Variants of a minibinder against Hyphomicrobium 30S ribosomal protein S30

The target is 30S ribosomal protein S30 from Hyphomicrobium.

Target sequence: MNTPLEISFKGLDKSPVIEAKIAERTAKLEKHFDRMTHCRVVVAAPNKHHHKGKTYEIKIDIGIPGGAPLIVTHESAVGQAQEDLKIALRDAFDAADRRLHEIVDKKNTASRAERNRRRPQKPTDLD

Starting binder sequence: ETPAELADRLEREARRRLRRYGPDNESGRDMLAAARYFRQRLRAARDGRERREIAEALLRFARSQ

Computed backbone of the complex, before any changes:
Amino acid sequence: MNTPLEISFKGLDKSPVIEAKIAERTAKLEKHFDRMTHCRVVVAAPNKHHHKGKTYEIKIDIGIPGGAPLIVTHESAVGQAQEDLKIALRDAFDAADRRLHEIVDKKNTASRAERNRRRPQKPTDLD
Amino acid sequence: ETPAELADRLEREARRRLRRYGPDNESGRDMLAAARYFRQRLRAARDGRERREIAEALLRFARSQ
Repeated sequence: MNTPLEISFKGLDKSPVIEAKIAERTAKLEKHFDRMTHCRVVVAAPNKHHHKGKTYEIKIDIGIPGGAPLIVTHESAVGQAQEDLKIALRDAFDAADRRLHEIVDKKNTASRAERNRRRPQKPTDLD
Repeated sequence: ETPAELADRLEREARRRLRRYGPDNESGRDMLAAARYFRQRLRAARDGRERREIAEALLRFARSQ
């Protein structure tokens, strides 16, 4: 993986399994969005003042060339089990993937519009 | 045993579990993911201190398996 990845745990112990899953999901994003300049992931146990139970907070910060960084913040519902954290990570990365697809789609649409001003549009490109 | 050799050994054990218990076996998938992550971290380490920190984390993980 060529994208710099930083992983931080706040309020909970490091887990190599969780770190590996974060790295795996980041590499999967990189395969589709190879121009990411960085990826920073924070896994946090929220402040105990928030709720009677604990919820995980996942923050994903992705560097986008020529634009603002993409920030995804996801809170899990409840639980401290490793399975609950894996689910929270899956959901956070799924959201990041959707946001990155939207960014790429907007750039592709802008590029087609620019070509259309110069040349006739070809009949039908499927989405 | 070097840290790279230990990571390779963990990957072989993970693949053994996946062959015996199926491709969806959680312990095999977790161990495979961790072994690959440690190998990547070792290749990317910038200096000897970082390499030692990774090796220590890898050894702790291997002992917990």

Every gain, loss or lack of change described here, like every structure, is a computational estimate and has not been measured.

The first variant carries A34Y, in the binder's second helix, and scores far below the starting design. Ala34 only grazes the target's Pro16 and Ala20, and with tyrosine in its place the binder has no reliably predicted position on the target. The likely reason is crowding, since a gap that accepts a methyl group may have no room for an aromatic ring. The starting design remains the incumbent.

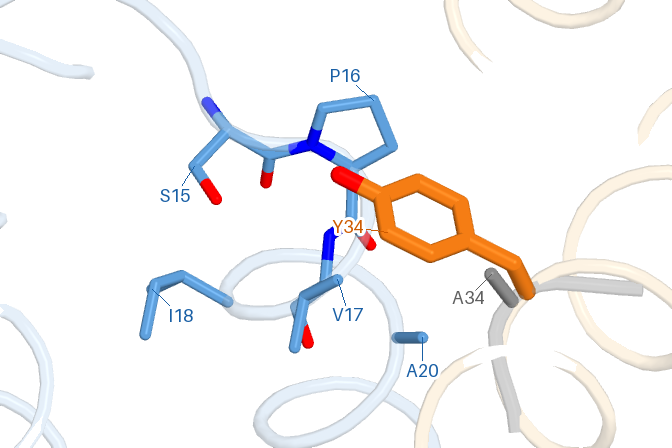
A34Y is laid onto the earlier design's pose, with the old side chain gray, the new one orange and target residues, including Pro16, Val17 and Ala20, blue. These views use one predicted model apiece and draw its polar contacts as dashes; the text follows the consensus of the predictions, so the two can differ.

Q40T, also in the second helix, leaves predicted affinity about the same. The binder's Gln40 has only a glancing contact with the target's Met1, and the shorter threonine makes no lasting contact. This encounter with the end of the target chain appears to be worth little, and the mutation is not kept.

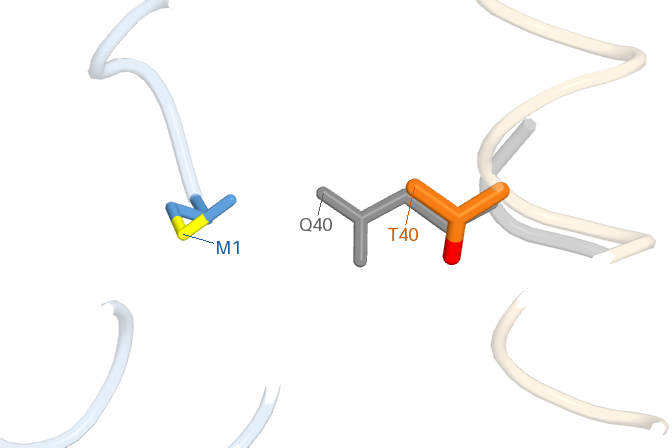
Q40T is shown with the target's Met1.

In the third helix, L58Y is expected to enhance affinity. Leu58 has no consistent contact with the target, whereas Tyr58 rests against the target's Pro16. Aromatic faces pair well with proline rings, which plausibly explains the gain, even though the binder's Phe38 loses its own contact with that proline. This variant becomes the incumbent.

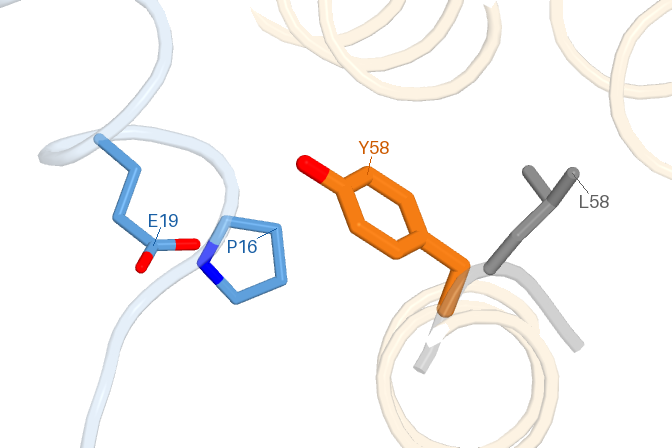
L58Y is shown beside the target's Pro16 and Glu19.

The next variant combines T2S, in the loop at the binder's N terminus, with L59E in the third helix, and scores about level with the incumbent. Neither position engages the target before or after mutation, which may be why even trading a hydrophobic side chain for a charged one makes so little difference. Neither mutation is carried forward.

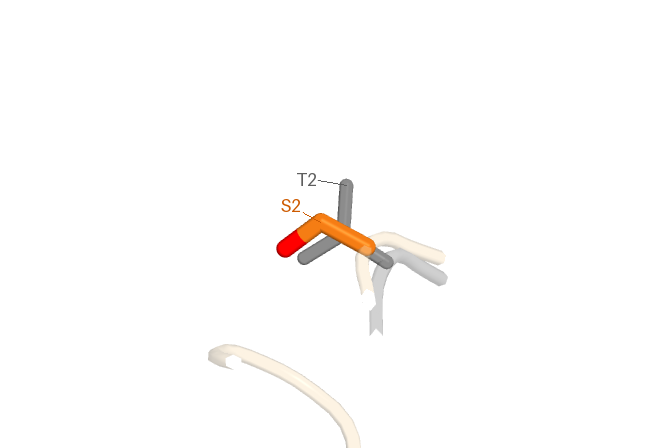
T2S is shown with no target residue near enough to be drawn.

Together, Y58H and F61V in the third helix are expected to reduce affinity sharply. In the incumbent, Tyr58 lies against the target's Pro16, and Phe61 covers both that proline and the neighbouring Val17. With both replaced, no dependable complex is predicted. Shrinking two aromatic side chains at once probably leaves this hydrophobic patch poorly covered, but the variant cannot show how much each mutation contributes. Both are dropped.

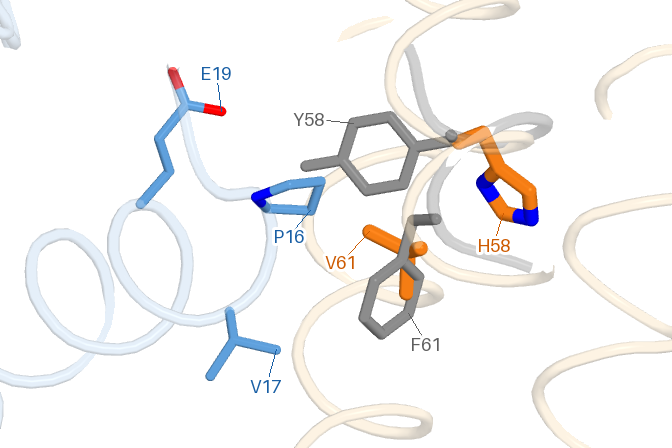
Y58H and F61V are laid onto the earlier design's pose, near the target's Pro16, Val17 and Glu19.

F61Y, made alone, scores above the incumbent. Tyrosine preserves the aromatic ring and its contacts with the target's Pro16 and Val17. The new contacts appear nearby: the binder's Ala57 now meets Pro16, and its Tyr58 forms a hydrogen bond to the target's Glu19. The added hydroxyl may encourage the third helix to settle a little differently against the target. F61Y joins L58Y in the incumbent.

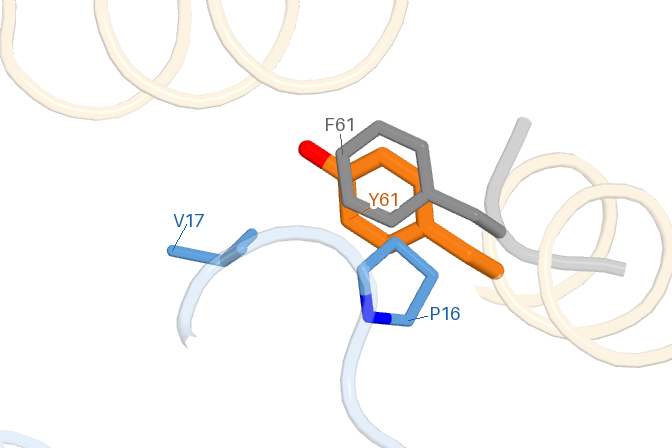
F61Y is shown with the target's Pro16 and Val17.

Pairing A57P with Y58H, adjacent in the third helix, is expected to enhance affinity. Where Ala57 touches only the target's Pro16, Pro57 also lies against Lys14 in the neighbouring target loop. His58 keeps a ring against Pro16 but gives up the hydrogen bond to the target's Glu19. The broader packing may outweigh that loss, although neither mutation can take the credit alone. Both enter the incumbent. Because histidine is acceptable here, F61V becomes the likelier cause of the earlier double mutation's decline, with the caveat that the surrounding residues now differ.

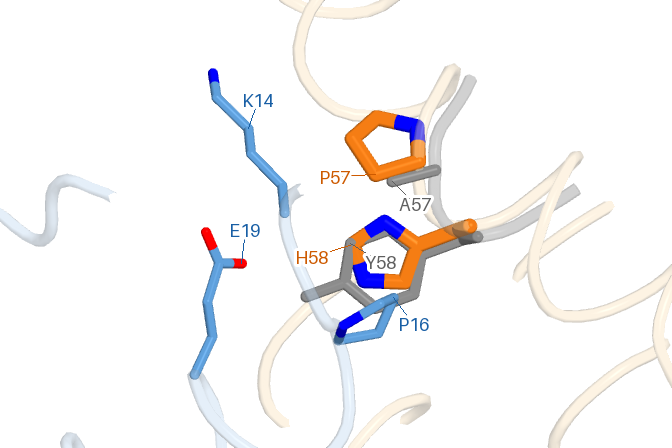
A57P and Y58H are shown with the target's Lys14, Pro16 and Glu19.

R60E, in the same helix, makes no appreciable difference to predicted affinity. The binder's Arg60 just brushes the target's Lys14. A glutamate might seem a better neighbour for a lysine, but Glu60 forms no persistent contact, so the charge reversal yields no salt bridge. The incumbent keeps its arginine.

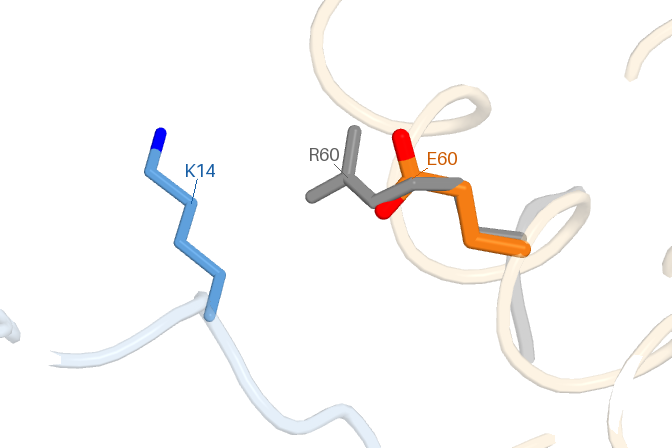
R60E is shown beside the target's Lys14.

Back in the second helix, A34P scores far below the incumbent. By this stage Ala34 sits against the target's Pro16, and proline extends the contact to the target's Val17 and Ala20, so the contacts alone do not explain the loss. Proline lacks the backbone hydrogen bond donor that a helix normally uses, and here it may distort the helix that carries much of the interface. Taken with A34Y, this suggests that the position needs a residue that is both small and comfortable in a helix. Alanine stays.

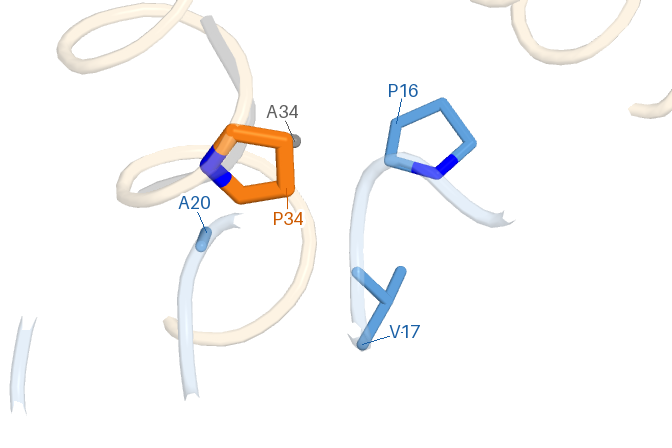
A34P is shown with the target's Pro16, Val17 and Ala20.

With Y37F, one turn along the second helix, expected affinity is essentially unchanged. The binder's Tyr37 lies across Glu19, Ala20 and Ala23 of the target helix. Phenylalanine holds those contacts and also reaches Ile7 on a target strand, with no net benefit. The ring therefore seems to matter more than the hydroxyl, and the incumbent retains tyrosine.

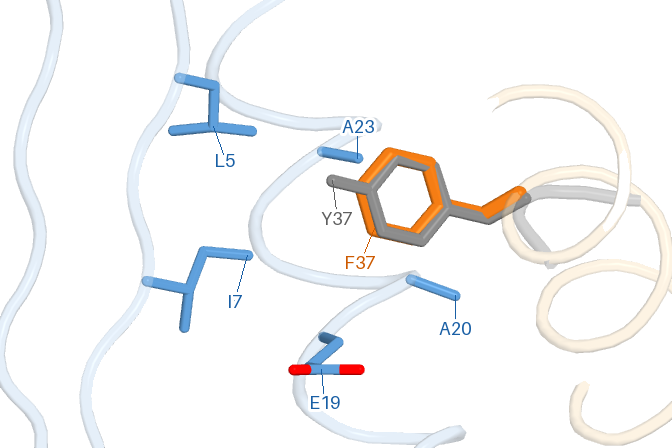
Y37F is shown among the target's Leu5, Ile7, Glu19, Ala20 and Ala23.

A variant with P23A and D24E, in the loop leading into the binder's second helix, scores on a par with the incumbent. Neither the old nor the new residues stay in contact with the target. The loop appears to tolerate the loss of a rigid proline together with a longer acidic side chain, but the pair is not adopted.

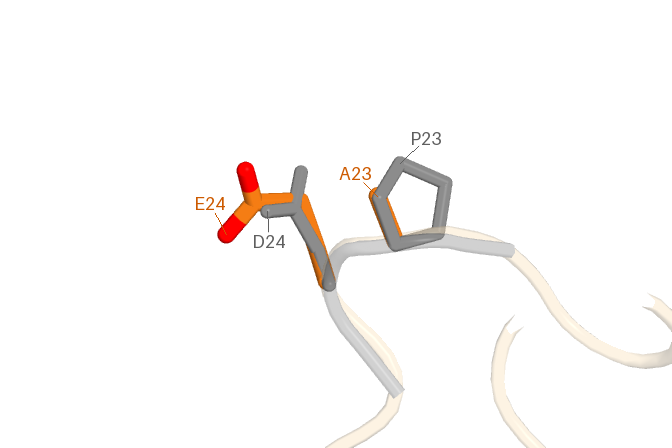
P23A and D24E are shown with no target residue close enough to appear.

Y37R is expected to reduce affinity greatly. It removes the ring that covers the target's Glu19, Ala20 and Ala23, and the binder can no longer be placed with confidence. Arginine could in principle pair with Glu19, but the two alanines offer a shallow nonpolar surface that probably suits a flat ring much better than a flexible, charged chain. The incumbent stands.

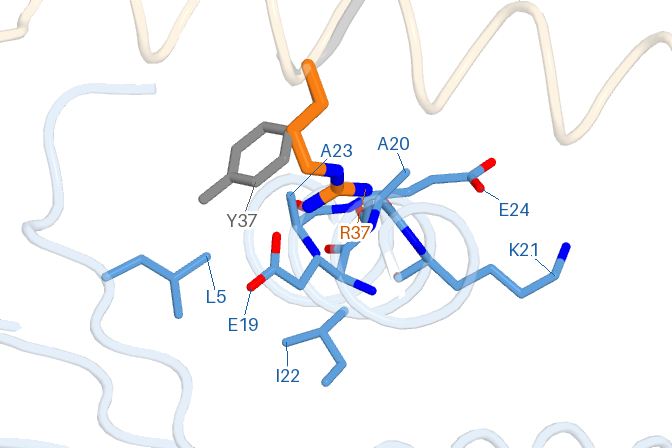
Y37R is laid onto the earlier design's pose, with target residues including Glu19, Ala20 and Ala23.

The combination of D30L and Y37Q, both in the second helix, scores far below the incumbent. The binder's Asp30 normally rests on the target's Val17 and forms salt bridges with its Lys21 and Lys86. Leucine cannot supply that charge, and glutamine cannot supply the aromatic face of Tyr37. No trustworthy binding arrangement emerges for this variant. Either loss could be responsible, so the importance of Asp30 is suggested by its contacts but not isolated. Both mutations are set aside.

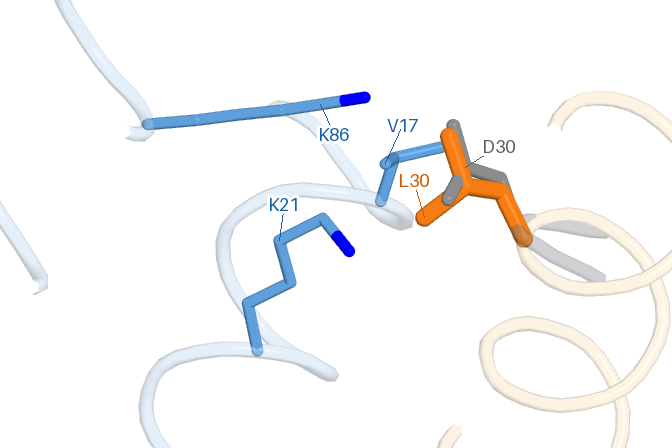
D30L is laid onto the earlier design's pose, beside the target's Val17, Lys21 and Lys86.

On its own, Y37D is expected to reduce affinity. The short aspartate keeps the contact with the target's Ala20 but loses those that tyrosine makes with Glu19 and Ala23. Repulsion from Glu19 may contribute. However, since both a positive and a negative side chain fare poorly at binder position 37 while phenylalanine holds level, lost aromatic packing is the more consistent explanation. Tyr37 is kept.

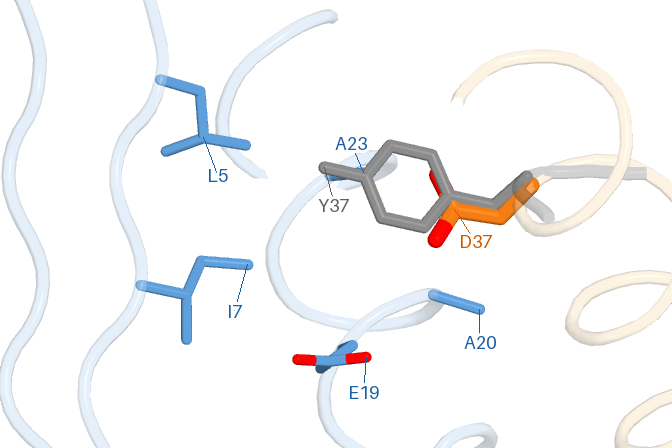
Y37D is shown with the target's Leu5, Ile7, Glu19, Ala20 and Ala23.

P57V, in the third helix, scores below the incumbent. Valine touches the same target residues as proline, Lys14 and Pro16, so no lost partner accounts for the difference. Proline's compact ring may fit more closely, or its restricted backbone may hold this part of the binder in a useful shape. The result supports a role for Pro57 in the earlier gain with His58, although the comparison here is with valine and not the original alanine. Proline remains.

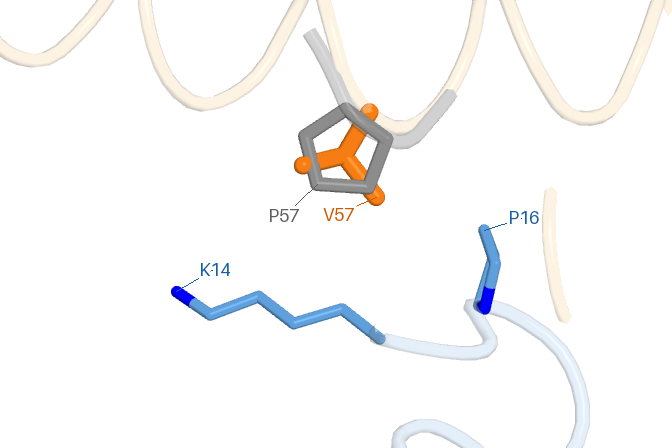
P57V is shown against the target's Lys14 and Pro16.

E26D and R41K, two charge-preserving mutations in the second helix, together leave predicted affinity about where it is. The binder's Glu26 forms a salt bridge with the target's Lys86 but also sits near the target's like-charged Glu83. The shorter Asp26 engages neither, so a lost attraction and a relieved repulsion may cancel. At binder position 41, lysine maintains the salt bridge that arginine makes with the target's Glu19. Neither mutation is taken up.

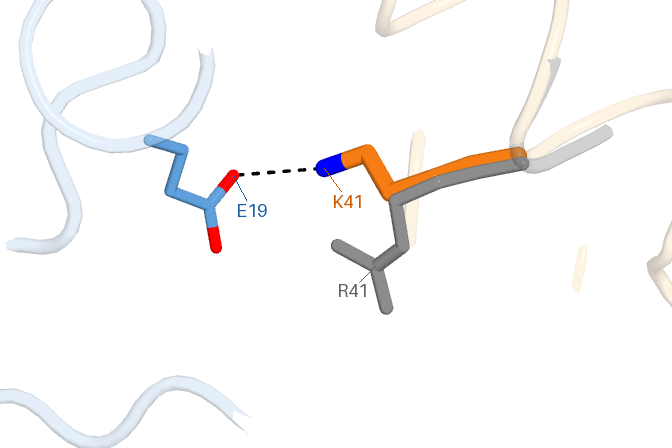
R41K is shown with the target's Glu19.

The best design of the series differs from the start by A57P, L58H and F61Y, with position 58 passing through tyrosine on the way. It scores far above the starting design, and its interface is predicted with confidence.

Final binder sequence: ETPAELADRLEREARRRLRRYGPDNESGRDMLAAARYFRQRLRAARDGRERREIAEPHLRYARSQ

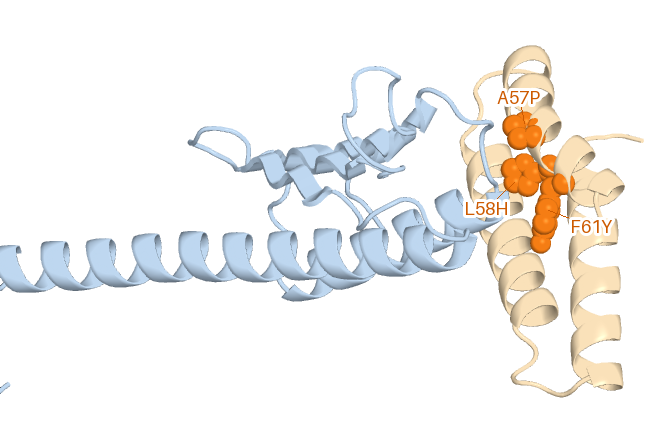
The whole final complex is shown with the target pale blue, the binder pale orange and the side chains that differ from the start as orange spheres.

For this target, the predictions favor a binder that surrounds the target's Pro16 with rings. On the binder's third helix, that means proline at 57, which also reaches the target's Lys14, histidine or tyrosine at 58, and an aromatic residue at 61, preferably tyrosine, which also covers the target's Val17. On the second helix, they favor a small alanine at 34 and tyrosine or phenylalanine at 37, spread over the target's Glu19, Ala20 and Ala23. Complementary charges border this packing in the modelled complex: the binder's Asp30 pairs with the target's Lys21 and Lys86, and arginine or lysine at 41 pairs with the target's Glu19, although neither binder position is varied alone.

The predictions disfavor a bulky ring or a proline at binder position 34, a charged residue at 37, valine in place of Pro57, and the paired losses of side-chain bulk at 58 and 61 or of the acid and ring at 30 and 37. Proline has to be judged by its site, since it is preferred at 57 and very costly at 34. The mutations tried at binder positions 2, 23, 24, 26, 40, 59 and 60 offer no expected gain in affinity, so the priority is a close fit along the target from Lys14 to Ala23.